Researcher: An arginine on a loop of our target, a NUDIX hydrolase from Actinomycetes, is ringed by residues of the starting nanobody.

Target: MDLLPFDEYVRSLNRKRMSAGVLFRDEADRVLFVEPSYKPHWDIPGGACEEGEPPWRTAAREVTEEVGIDRPLGNLLVIDYIPDDSRMPEGMAYVFDGGQVTEAEIKALTITDPEILSVELLPLDTAALRLKPILARRIAVALDAARAGELLICEDGRRVAQ

Starting nanobody: EVQLVESGGGVVQPGGSLRLSCAASGFTLSEFDVSWVRQAPGKGPEWVSSIEVDDGELLYADSVKGRFTISRDNSKNTLYLQMNSLRPEDTALYYCAKEGPGSIRALDYSSQGTLVTVSS

How do they meet?

Modeller: Every structure and outcome here is computed rather than measured, so treat effects on binding as plausible estimates. Numbering runs sequentially along each chain, not by an antibody scheme. That arginine is Arg87, which the binder's CDR1 loop touches. The binder's framework lies against target residues Ser37 to Pro40, while CDR3 reaches toward Asp43 and Gly46.

Researcher: What does G102D do in CDR3?

Modeller: It is predicted to strengthen binding and enters the working design. Glycine only grazes the target's Ile82, Ile134 and Arg138. Aspartate rests against both isoleucines and forms a salt bridge with target Arg17. That charge pairing probably explains the gain, though contacts also shift elsewhere.

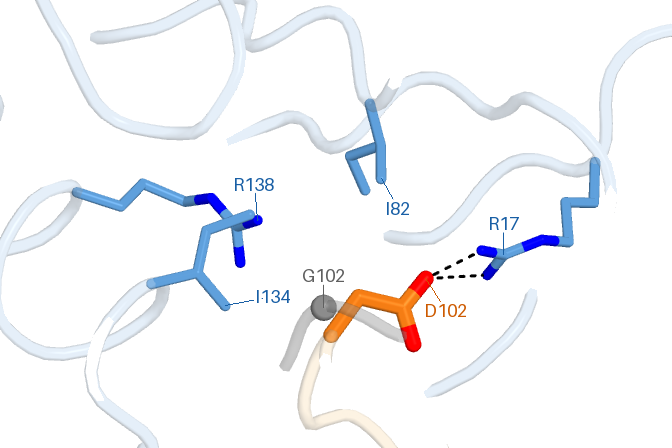
G102D, with the old residue gray, the new one orange, and target Arg17, Ile82, Ile134 and Arg138 blue. Each close-up shows one of several predicted models, with close polar atoms joined by dashes; the text counts only contacts that most of the models share.

Researcher: And S103D, next door?

Modeller: The calculation strongly disfavors it. Serine sits against Leu135 on a target helix, but the mutant cannot be placed reliably, so its contacts are unknown. The spot may be too confined for a larger, charged group.

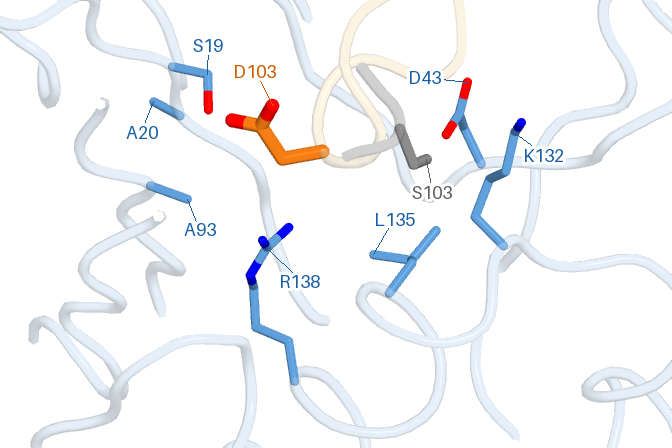
S103D overlaid on the earlier pose, with target Asp43, Lys132, Leu135 and Arg138.

Researcher: What about A106L, further along CDR3?

Modeller: It ranks lower. Neither residue holds a consistent contact with the target, but binder Gly100 loses its backbone hydrogen bond to Lys132, and binder Ser103 and Ile104 leave Leu135 and Ser19. The extra bulk may disturb the loop.

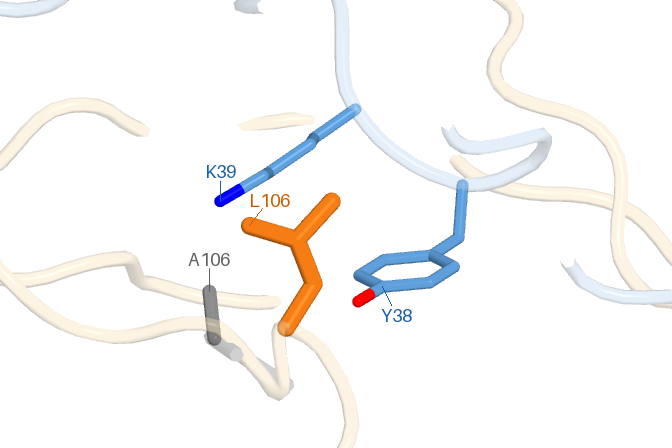
A106L, with target Tyr38 and Lys39.

Researcher: How does S103G fare?

Modeller: The modelled interaction gets weaker. Glycine only brushes target Leu135, where serine fits closely, and binder Gly100 and Arg105 lose polar links to the target. Removing the side chain may loosen CDR3, and Ser103 stays.

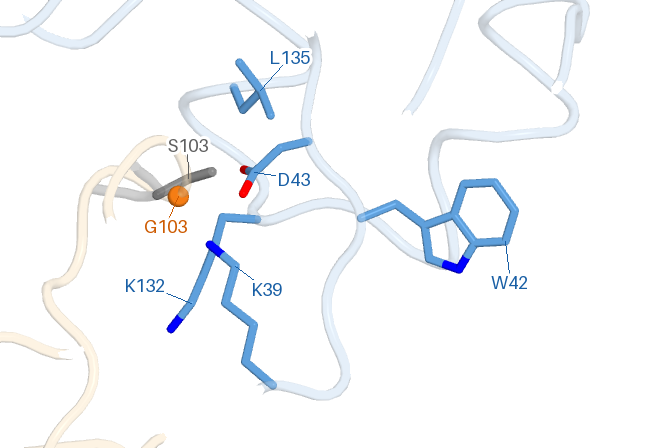
S103G, with target Lys39, Asp43, Lys132 and Leu135.

Researcher: And A106D?

Modeller: It is predicted to be neutral, so alanine remains. Aspartate gains a salt bridge to target Arg17 where alanine has no stable partner. Perhaps the cost of stripping water from the charge cancels the benefit.

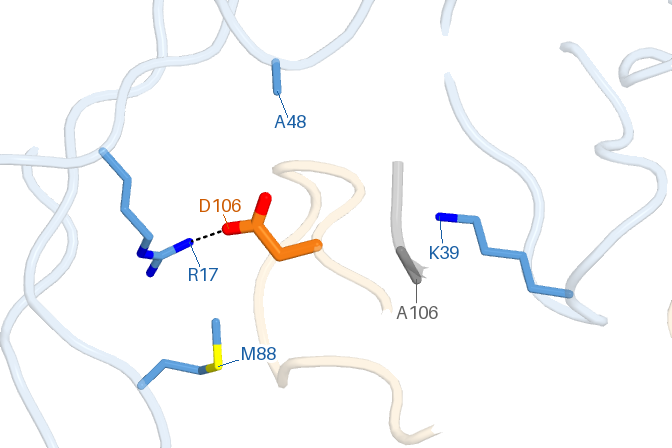
A106D, with target Arg17, Lys39, Ala48 and Met88.

Researcher: What happens with D102W?

Modeller: This mutant ranks far lower. Tryptophan lies against the target's Arg17, Ser19, Ile82 and Gly91, but gives up the Arg17 salt bridge, and neighboring CDR3 contacts rearrange. Added surface apparently cannot replace a well-placed charge.

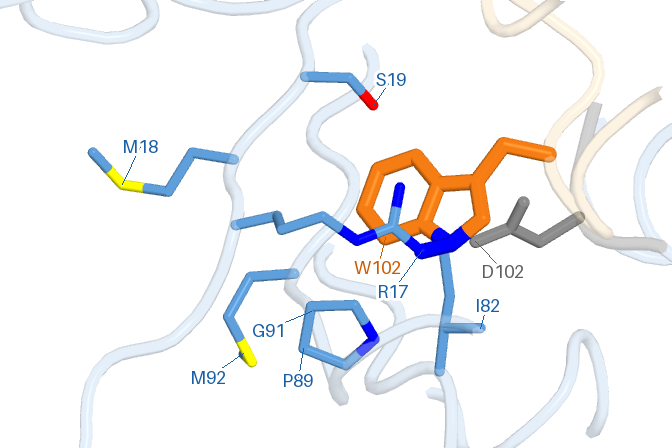
D102W, with target Arg17, Ser19, Ile82 and Gly91.

Researcher: Over in CDR1, what does F32D do?

Modeller: The ranking is essentially unchanged, and Phe32 is kept. Both side chains lean on target Arg87, and aspartate adds a salt bridge to it. An aromatic face and a carboxylate can each suit arginine, so this may be an even trade.

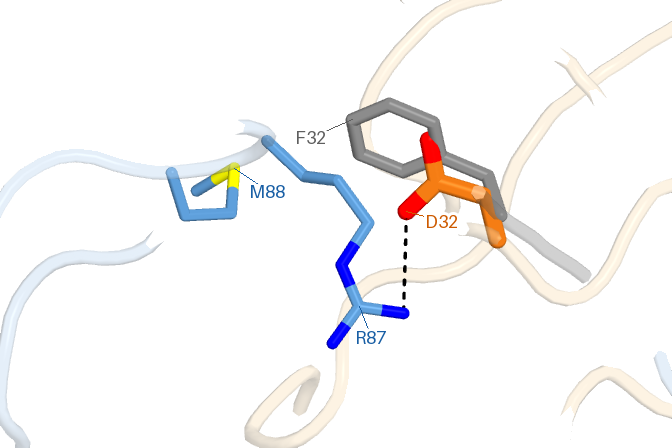
F32D, with target Arg87 and Met88.

Researcher: And I104M, in CDR3?

Modeller: The calculation favors it, and it joins G102D in the working design. Isoleucine contacts target Ser19, whereas methionine also reaches Arg17, Met18, Ile82, Met92 and Ala93. Its longer, unbranched chain seems to follow the surface of these strands more closely.

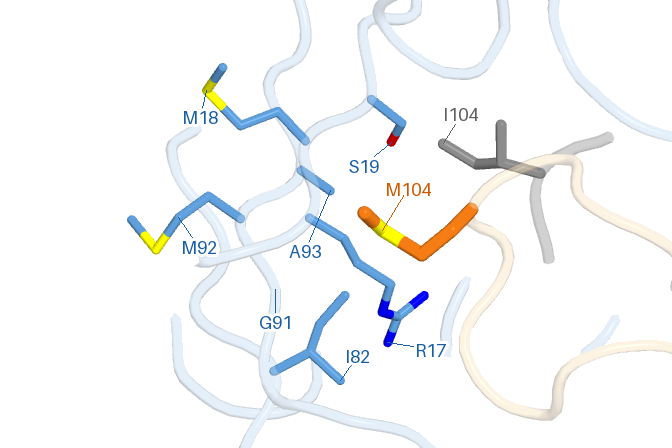
I104M, with target Arg17, Met18, Ser19, Ile82, Met92 and Ala93.

Researcher: What about P101V, in the same loop?

Modeller: It is predicted to be highly deleterious. Proline nestles against the target's Arg87 and Met88, while the valine mutant has no dependable binding geometry. Proline's ring restricts the backbone and may hold CDR3 in shape.

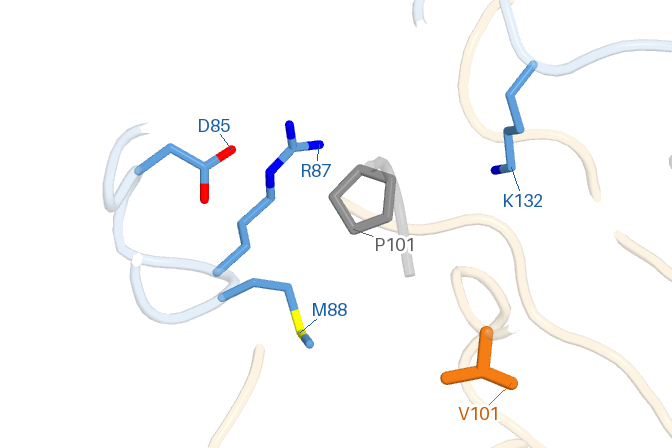
P101V overlaid on the earlier pose, with target Asp85, Arg87, Met88 and Lys132.

Researcher: How does M104Q compare?

Modeller: The modelled interaction gets much weaker. Methionine's broad contact with the strands disappears, and glutamine merely skims target Ser19, Lys39 and Asp43. The two are similar in length, which suggests the position needs nonpolar character as well as reach.

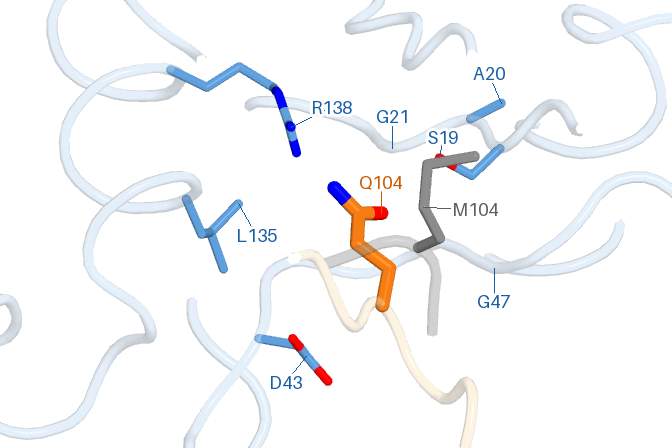
M104Q, with target Ser19, Ala20, Gly21 and Asp43.

Researcher: And D102E?

Modeller: It is predicted to weaken binding greatly. Glutamate touches target Ile82 and Ile134 but lacks the Arg17 salt bridge and the backbone hydrogen bond to Arg138 that aspartate makes in the working design. Binder Met104 also slips off Met18 and Met92. One extra methylene seems enough to misplace the charge.

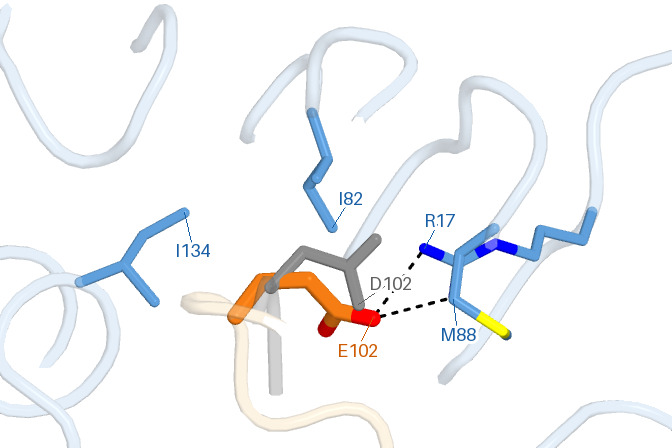
D102E, with target Arg17, Ile82, Met88 and Ile134.

Researcher: What does S103G do now that Met104 is present?

Modeller: It is again disfavored by the calculation. The contact with target Leu135 goes, leaving glycine only faintly touching Ile134 and Arg138. The same outcome in both backgrounds supports a role for serine's small side chain.

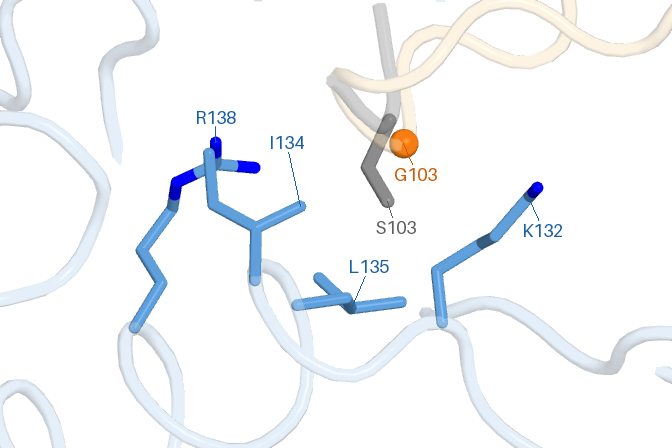
S103G, with target Lys132, Ile134, Leu135 and Arg138.

Researcher: Back in CDR1, what about F32Y?

Modeller: It ranks far below the working design. Tyrosine keeps target Arg87 but loses Met88, which phenylalanine touches here, and binder Glu31 no longer rests against Arg87. The hydroxyl may be hard to accommodate, but these modest changes do not fully explain so large a drop.

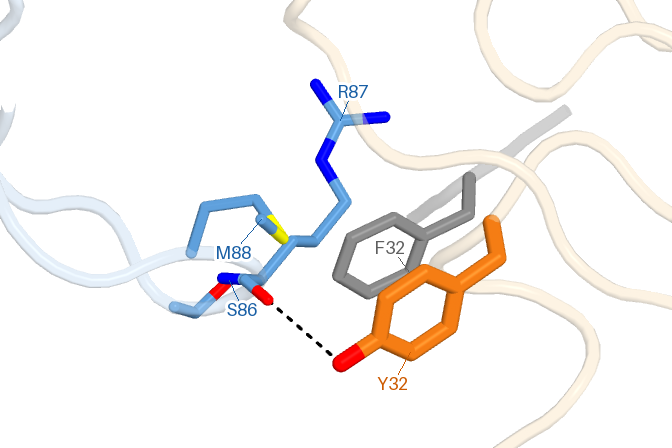
F32Y, with target Ser86, Arg87 and Met88.

Researcher: And D33E beside it?

Modeller: The calculation heavily disfavors it. Either acid forms a salt bridge with target Lys132, so that contact does not account for the result. Binder Glu31 loses its backbone hydrogen bond to Arg87, hinting that the longer side chain displaces CDR1.

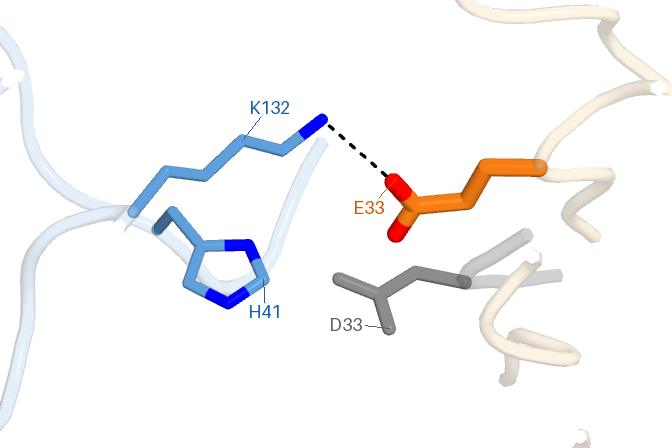
D33E, with target His41 and Lys132.

Researcher: What happens with R105Y, in CDR3?

Modeller: It is predicted to be beneficial and is carried forward. Arginine forms salt bridges with the target's Asp43 and Glu66, but sits near the positive Lys39. Tyrosine keeps the hydrogen bond to the target's Ile44 backbone and lies along Ser19, Asp43, Gly46 and Gly47. Glycines leave the backbone accessible to a flat ring, and that fit, with less charge repulsion, may outweigh the lost salt bridges.

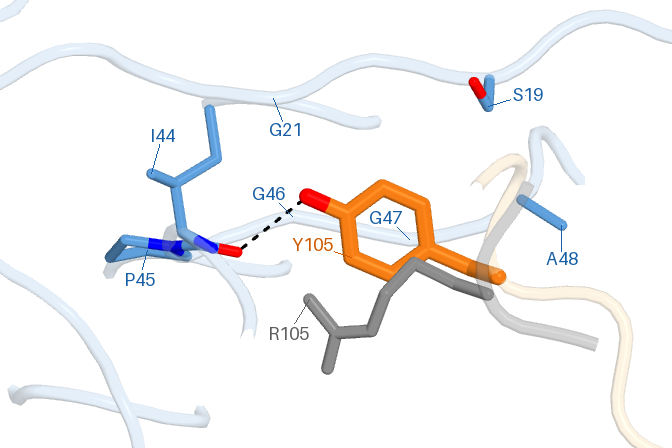
R105Y, with target Ser19, Ile44, Gly46 and Gly47.

Researcher: How does F32R fare?

Modeller: Predicted binding is much weaker. The side chain leaves target Arg87 for a salt bridge with Asp85, while binder Gly100 loses its hydrogen bond to Lys132 and Met104 its contact with Ala93. A positive charge plausibly makes a poor neighbor for Arg87.

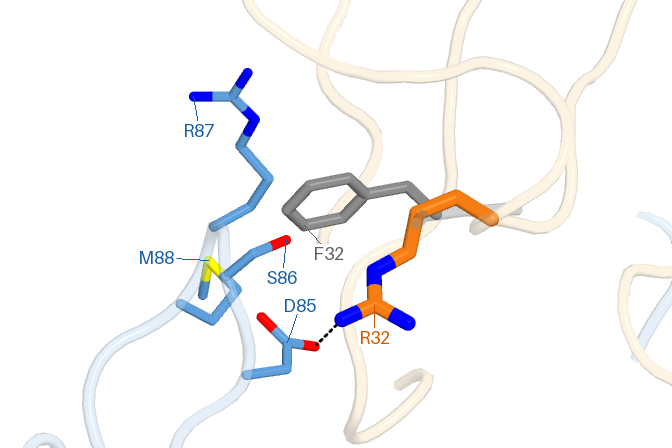
F32R, with target Asp85, Ser86, Arg87 and Met88.

Researcher: And A106S?

Modeller: The modelled interaction is about the same, so Ala106 stays. Both residues make only glancing contact with target Arg17 and Met88, apparently leaving the hydroxyl little to do.

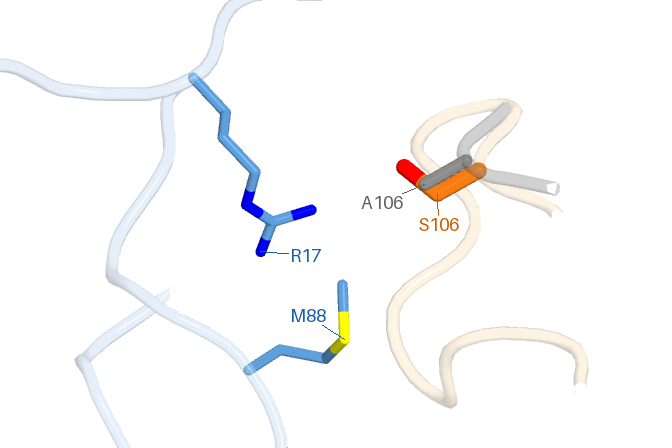
A106S, with target Arg17 and Met88.

Researcher: Which design comes out best overall?

Modeller: The one carrying G102D, I104M and R105Y. It ranks far higher than the start, and its interface is predicted with confidence.

Final nanobody: EVQLVESGGGVVQPGGSLRLSCAASGFTLSEFDVSWVRQAPGKGPEWVSSIEVDDGELLYADSVKGRFTISRDNSKNTLYLQMNSLRPEDTALYYCAKEGPDSMYALDYSSQGTLVTVSS

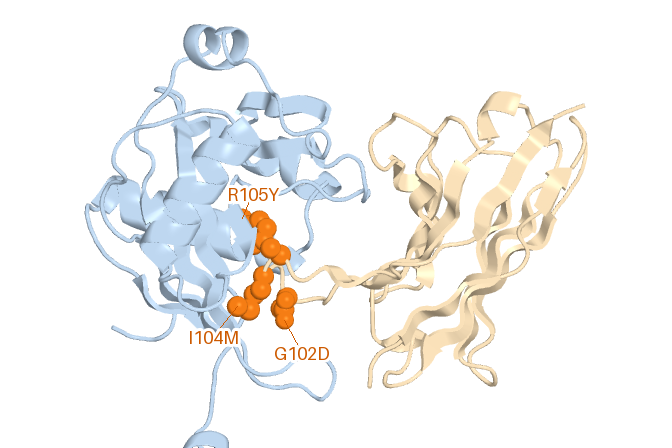
The final complex, with the target pale blue, the binder pale orange, and the side chains from G102D, I104M and R105Y as orange spheres.

Researcher: So what does this target want from a binder?

Modeller: The predictions favor a CDR3 fitted to the target's strands: a short acid at 102 for Arg17, a long, flexible, nonpolar chain at 104 for the surface around Met18, Ile82 and Met92, and tyrosine at 105 along Gly46 and Gly47. They also favor keeping the binder's Pro101, Ser103 against Leu135, and Asp33 paired with Lys132. Beside target Arg87, binder position 32 suits phenylalanine, with aspartate comparable in an earlier background. The binder's Pro45 and Trp47 hold the loop around Tyr38, and its Glu99 pairs with Lys39 and Lys132, though no mutant tests these.

The calculations argue against lengthening the acids at 33 and 102, and against tryptophan at 102, glycine or aspartate at 103, a polar amide at 104, tyrosine or arginine at 32, and leucine at the otherwise tolerant 106. A new salt bridge alone does not ensure stronger predicted binding, which also seems to depend on the side chain fitting without unsettling its neighbors.